Target, a bacterial acylphosphatase: MSRVKLRIRGRVQGVGFRHFARLEAEKYGLVGHTKNRIDGSVEIEVQGDKTSIQSFIGAMHIGPGYAEVGSVEITEIEENPYEKTFRVIF

Starting binder, a nanobody: DVQLVESGGGSVQAGGSLRLSCAASGKTSNLYLMGWFRQAPGKEREGVAAGFFGGNGRYYADSVKGRFTVSLDNAENTVYLQMNSLKPEDTALYYCAAVRLQRDGGTYTLRFAYWGQGTQVTVSS

Modelled complex:
């Protein structure tokens, strides 16, 4: 099990990105959260099986229909064993 | 610099199969993932599938899951898309894209840096 933090830049706010991220995380059994940042980026923390996280990263590069993903920054971070769901933070 | 060349497009009857290839050439070190996108006339481009040069993670759009399979050849820096049970709705120009891994300490930055010109897939009923 591992946890990563993603910072996603591009045309990624106001296009349903956080909802897309939650649906994809649930498909792969991943926990964590996603929020918009004031600089226009989307931040995601996602935790679970390494293969599932990799699949999720692939989905984030594609994004929902109107999104245009320019870059994804990925940082390994400490696990949170008590987190049980994936949440959208407003 | 990296160049991507798609091949394998063509015309096929519904229910048929095609295998697309995307070969990367040039400075291909640290390629991290390659993905397939498609665009039908009058529609927005959509992501289709993605595969990774390290690990077993794969992504498939819901519309193609179970019918399409992505695979990679690390030695040749090539990604394949096996398309089975093709439907007229799969008719589109299919593009390949590649992402290179750039490291900055404990942080990795991934960008779609390279795009191919596309290969046409036409599925007739």

The site spans a target helix carrying Q54, S55, G58, H61 and I62, and a strand running through S71 to T75. The binder's CDR2 loop lies against the helix, while CDR3 pairs with the strand and reaches H61. Nanobody numbering is sequential along the chain.

All structures and binding effects here are model predictions, not experimental findings. Each trial mutates the binder and is compared with the incumbent, the best design so far.

Q: What do G55D and L110V do together? G55 grazes target Q54, while L110 rests on target H61 and I74 and pairs its backbone with V72.

A: The model finds binding less likely and gives no reliable pose. Shortening the leucine may loosen its fit, but either mutation could be responsible.

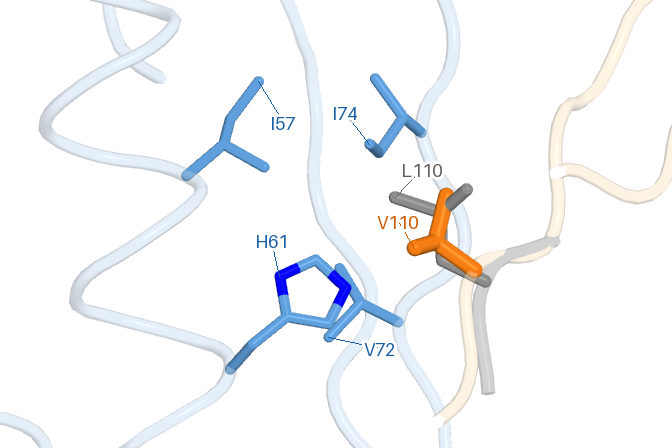
L110V near target H61, V72 and I74, with the old side chain gray, the new one orange and target residues blue. Here and below, any dashes link polar atoms that lie close in one sampled model; some don't hold up in repeat predictions, and the text doesn't count them.

Q: How about T107G, which removes a side chain that hydrogen-bonds to target T75?

A: Predicted binding is about the same, so the incumbent stays. Glycine only brushes target I74 and T75, suggesting that the hydrogen bond contributes little.

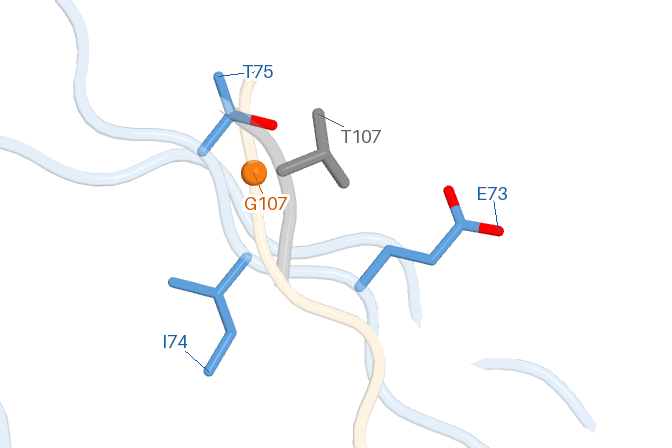
T107G beside target E73, I74 and T75.

Q: R111 lies against target S71, and F112 against target H61. What happens with R111K and F112Y?

A: The modelled chance of binding hardly moves, and neither is kept. Both conservative replacements retain their predecessors' contacts.

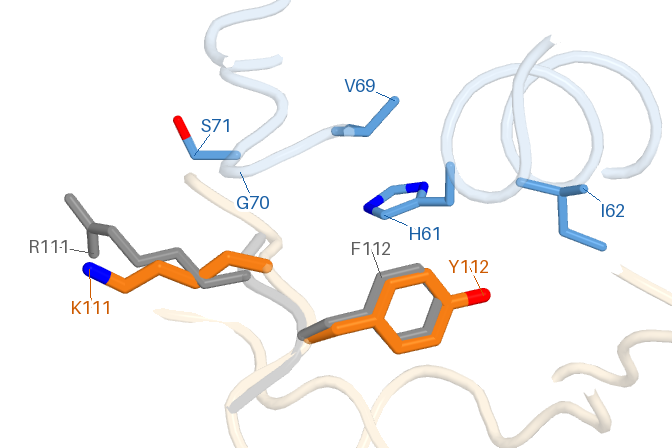
R111K and F112Y with target H61, I62 and S71.

Q: And F112W, a larger ring in place of the phenylalanine on target H61?

A: This design is more likely to bind, by the model, and becomes the incumbent. Tryptophan still rests on H61 and also hydrogen-bonds to its backbone, probably helping through a ring NH that phenylalanine lacks. Elsewhere, binder E44 gains a salt bridge to target R11, and binder Y59 reaches target F20.

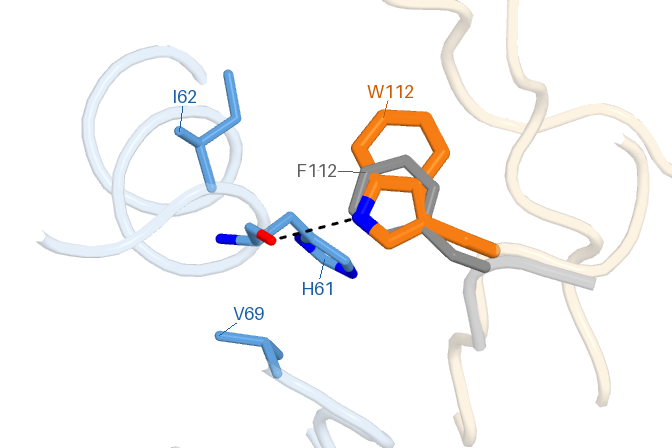
F112W near target H61, I62 and V69.

Q: L33, in CDR1, now just brushes target G58. What does L33F change?

A: Binding becomes less likely in the model. The ring reaches target H61, but binder G54 loses its hydrogen bond to target Q54, and binder Y59 leaves target F20. The rigid bulk may displace CDR2.

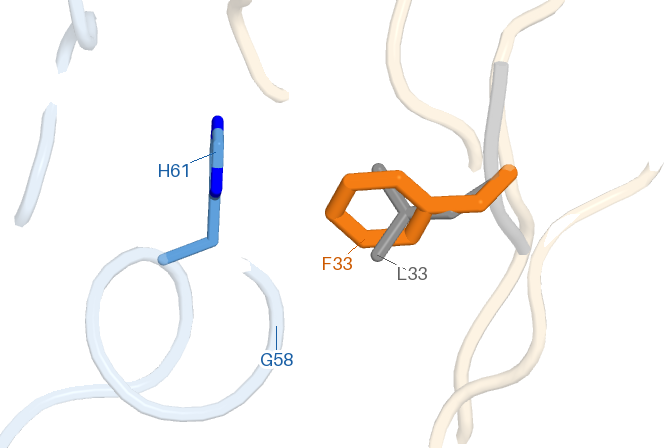
L33F beside target G58 and H61.

Q: What follows from G57V, where the glycine makes a backbone hydrogen bond to target Q54?

A: The model rates it less likely to bind. Valine touches target S55, but the bonds to Q54 from binder positions 54 and 57 both disappear. A branched, nonpolar side chain may suit this polar patch poorly.

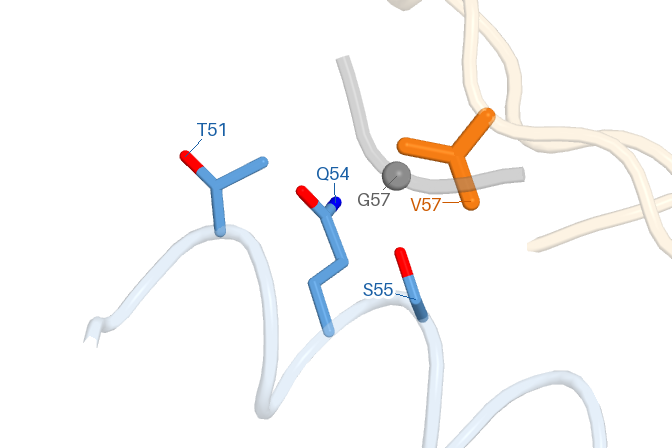
G57V with target T51, Q54 and S55.

Q: What about F52H, Y59N, V99Y and T109I together? F52 covers target Q54, I57 and G58, and Y59 spans target F20, E24, G58, A59 and I62. V99 meets target H61, and T109 skims target V72 and E73.

A: The predicted likelihood of binding falls sharply, and no dependable pose emerges. Replacing the CDR2 aromatics with smaller polar residues could weaken helix packing, though this trial cannot single out a cause.

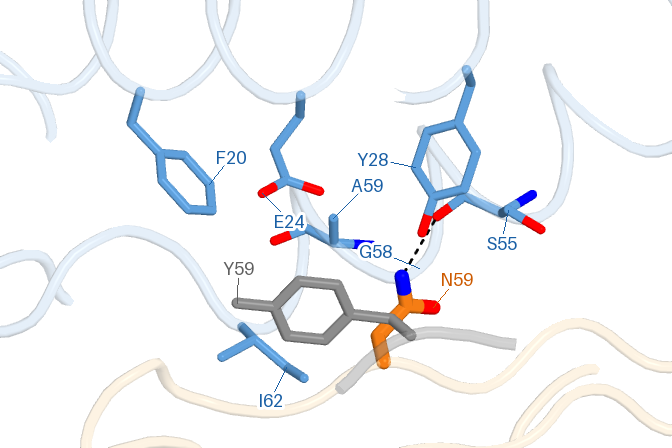
Y59N near target F20, E24, G58, A59 and I62.

Q: How do Y32H, G54E, G57Y and T109P fare? Both glycine backbones hydrogen-bond to target Q54. Y32 lightly touches target I57, as T109 does target V72 and E73.

A: By the model, binding is far less likely, with no trustworthy pose. Losing the glycines could strain CDR2, or proline could distort the CDR3 strand.

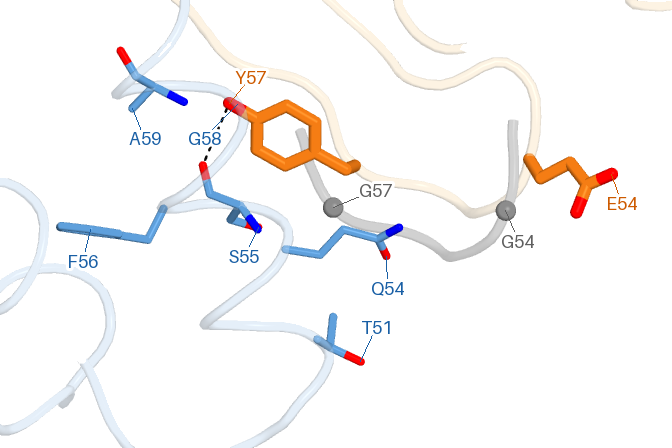
G54E and G57Y around target Q54, S55 and G58.

Q: What does V99Y do alone, replacing the valine against target H61?

A: It makes the design much less likely to bind in the model. Tyrosine keeps the contact and even hydrogen-bonds to the H61 backbone, so the contacts do not explain the drop, though crowding is possible. This mutation could account for the earlier result with F52H, Y59N and T109I.

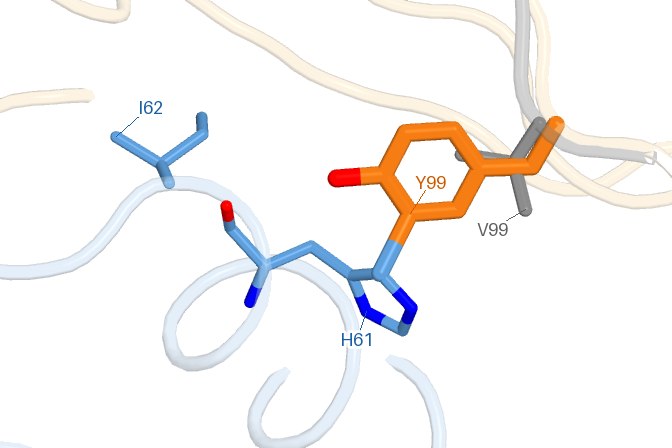
V99Y next to target H61 and I62.

Q: What happens when R111V replaces the arginine lying along target S71?

A: The computed chance of binding drops. Valine only grazes target G70 and S71. Since lysine was tolerated alongside F112Y, length or positive charge probably matters here.

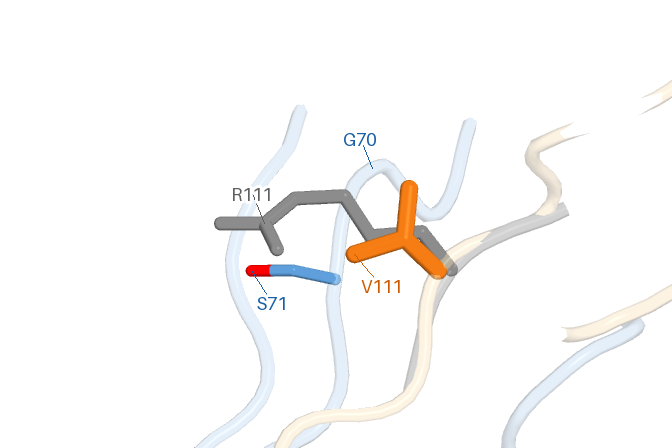
R111V beside target G70 and S71.

Q: How about G54R with Y59L? The glycine backbone bonds to target Q54, and the tyrosine covers target F20, E24, G58, A59 and I62.

A: The pair is less likely to bind, by the model. R54 preserves the backbone bond, while L59 holds target G58, A59 and I62 but misses F20 and E24. That smaller footprint may matter, although the arginine could also contribute.

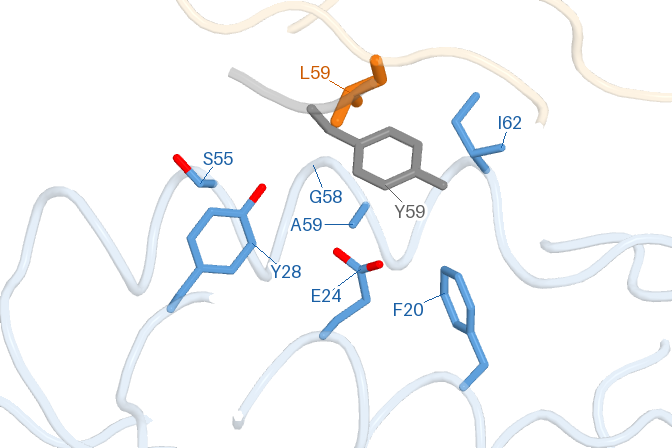
Y59L near target F20, E24, G58, A59 and I62.

Q: L110 sits against target H61 and I74, its backbone paired with V72. What does its isomer do in L110I?

A: The model considers binding far less likely. Isoleucine keeps those contacts, yet binder V99 loses target H61 and binder Y59 loses target F20. Branching next to the backbone, a feature shared with the valine tried earlier, may shift how the binder sits.

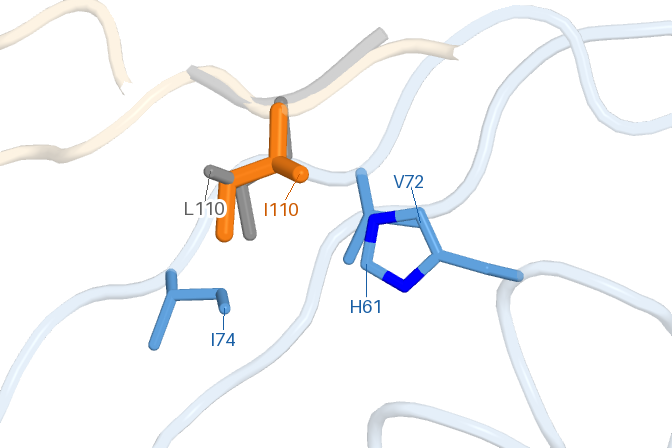
L110I among target H61, V72 and I74.

Q: What comes of G57R and Y108I? Both old residues hydrogen-bond through their backbones, G57 to target Q54 and Y108 to target I74.

A: Binding is much more likely in the model, and this becomes the incumbent. R57 hydrogen-bonds to target Q54 and S55, which valine did not. I108 keeps the strand pairing and adds nonpolar contact with I74. Either or both could drive the gain.

The interface also shifts. Binder framework residues E44 and R45 make new contacts with target R11, and R45 meets target E68. Meanwhile, binder F52 loosens from the helix and binder G54 loses its bond to target Q54.

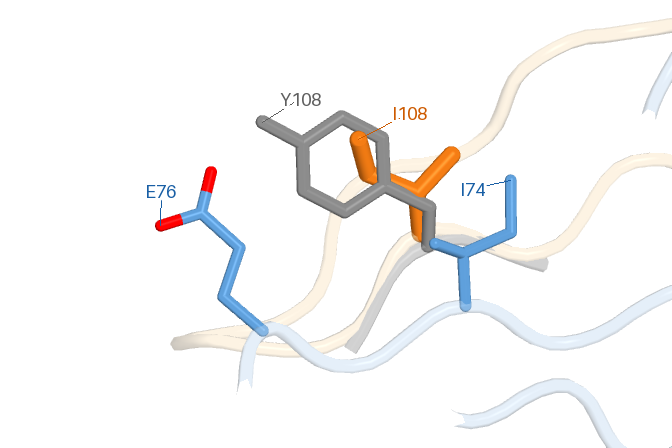
Y108I beside target I74 and E76.

Q: What about Y59M, T107V, I108A and T109R? Y59 now rests on target G58 and A59. Along the target strand, T107 skims E73 to T75, I108 pairs with and leans on I74, and T109 touches E73.

A: The prediction is essentially unchanged, and the incumbent stands. M59 and V107 keep similar contacts. A108 retains only the backbone pairing, while R109 adds a salt bridge to target E73, so gains and losses may cancel.

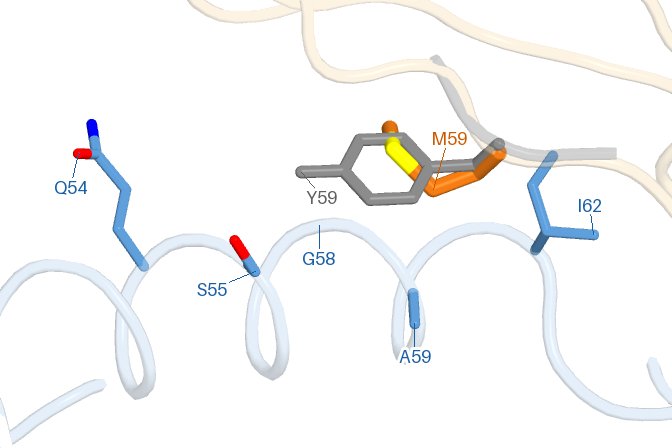
Y59M near target S55, G58, A59 and I62.

Q: L33 currently rests on target H61. What does L33M do?

A: The model finds it more likely to bind, so it is carried forward. Methionine touches both target G58 and H61, and binder Y59 gains a hydrogen bond to the target S55 backbone. A flexible chain probably fits this space better than phenylalanine's ring did.

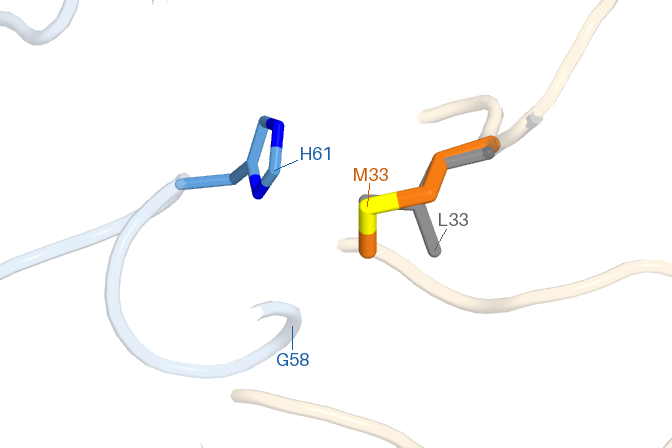
L33M with target G58 and H61.

Q: How do Y32I, F52L, Y59R and L110I combine? On the target, Y32 brushes I57 and H61, F52 meets G58, and Y59 bonds to S55 while covering G58 and A59. L110 holds target H61, V72 and I74.

A: The modelled likelihood of binding plunges, and the pose is uncertain. L110I was very costly alone and may be enough to explain this.

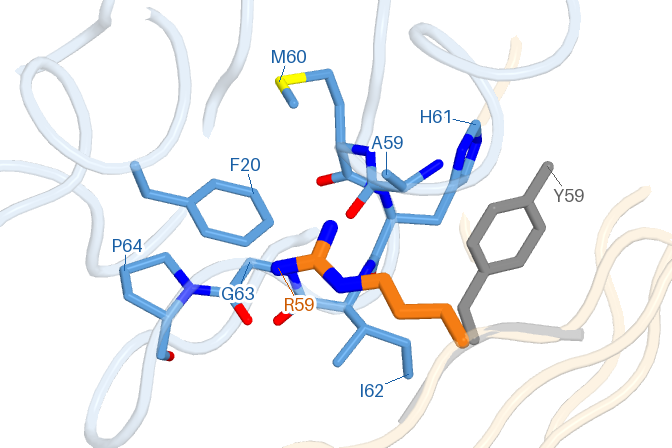
Y59R laid onto the earlier design's pose, near target F20, A59 and I62.

Q: What about Q102T, at a CDR3 position with no lasting target contact?

A: The model sees no real difference, and the mutation is dropped. Threonine also stays clear of the target. Binder T107 regains its bond to target T75, which again seems to count for little.

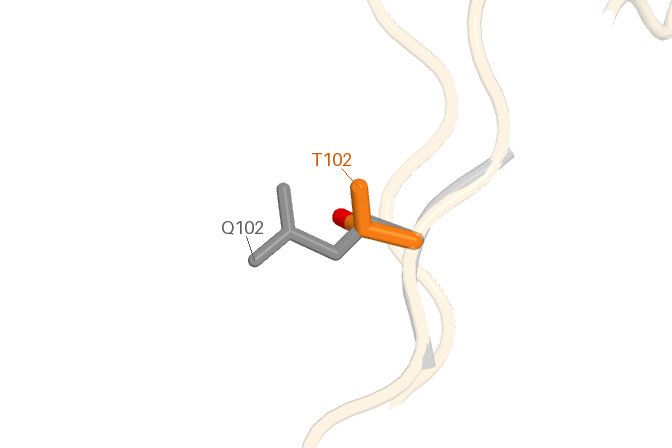
Q102T, with no target residue close enough to draw.

Q: F52 lies against target G58. What happens when F52Y adds a hydroxyl?

A: Binding is about as likely as before in the model, so the incumbent remains. Tyrosine only skims target Q54, and its hydroxyl apparently finds no steady partner.

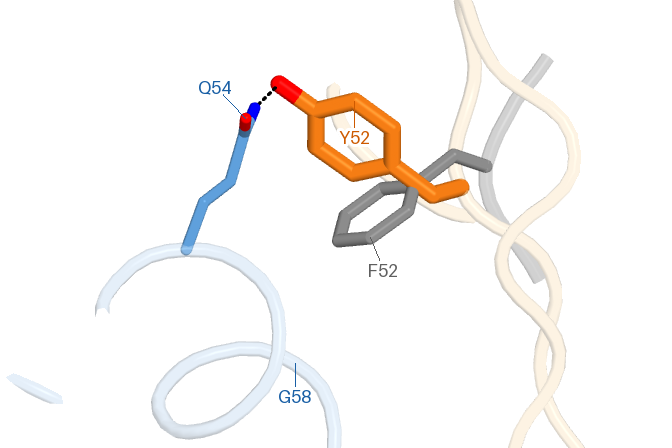
F52Y beside target Q54 and G58.

Q: And F52Y together with Y32E, L101R and T107I? F52 meets target G58, Y32 brushes target I57 and H61, L101 has no stable contact, and T107 grazes target E73 to T75.

A: This combination is more likely to bind, by the model, and takes over. Y52 now lies against target Q54 and G58 and hydrogen-bonds to their backbones, while I107 rests on target E73. E32 and R101 make no steady target contact. Since F52Y alone made little difference, its companions may help seat it or contribute separately.

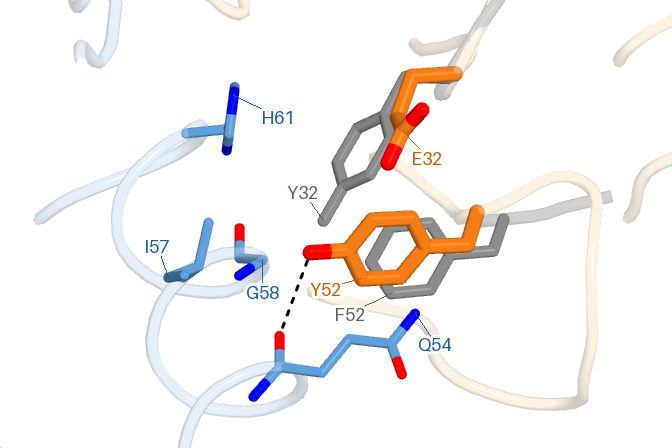
F52Y and Y32E near target Q54, I57, G58 and H61.

That design is the best overall, with a confidently modelled interface and a far higher predicted likelihood of binding than the start. It carries Y32E, L33M, F52Y, G57R, L101R, T107I, Y108I and F112W.

Final binder: DVQLVESGGGSVQAGGSLRLSCAASGKTSNLEMMGWFRQAPGKEREGVAAGYFGGNRRYYADSVKGRFTVSLDNAENTVYLQMNSLKPEDTALYYCAAVRRQRDGGIITLRWAYWGQGTQVTVSS

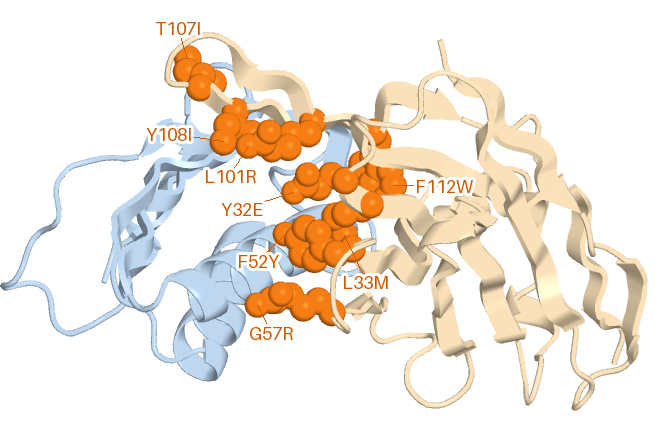
The final complex, with the target pale blue, the binder pale orange and the mutated side chains as orange spheres.

What does this target want? Around its H61, the predictions favor carefully shaped, largely nonpolar binder residues: methionine at 33, valine at 99, leucine at 110 and tryptophan at 112. Along its strand, they favor backbone pairing from binder 108, 110 and 112, with a long, basic side chain at 111. Binder 102 and 107 appear tolerant.

At target Q54, S55 and G58, the favored design offers hydrogen-bonding side chains: arginine at 57 and tyrosines at 52 and 59, though the gains involving 52 and 57 come only in combinations. Binder E44 and R45 add complementary charges for target R11 and E68.

The predictions disfavor bulky rings at 33 and 99, valine at 57 or 111, and branching next to the backbone at 110. Near H61 especially, they seem to reward fit more than an extra contact.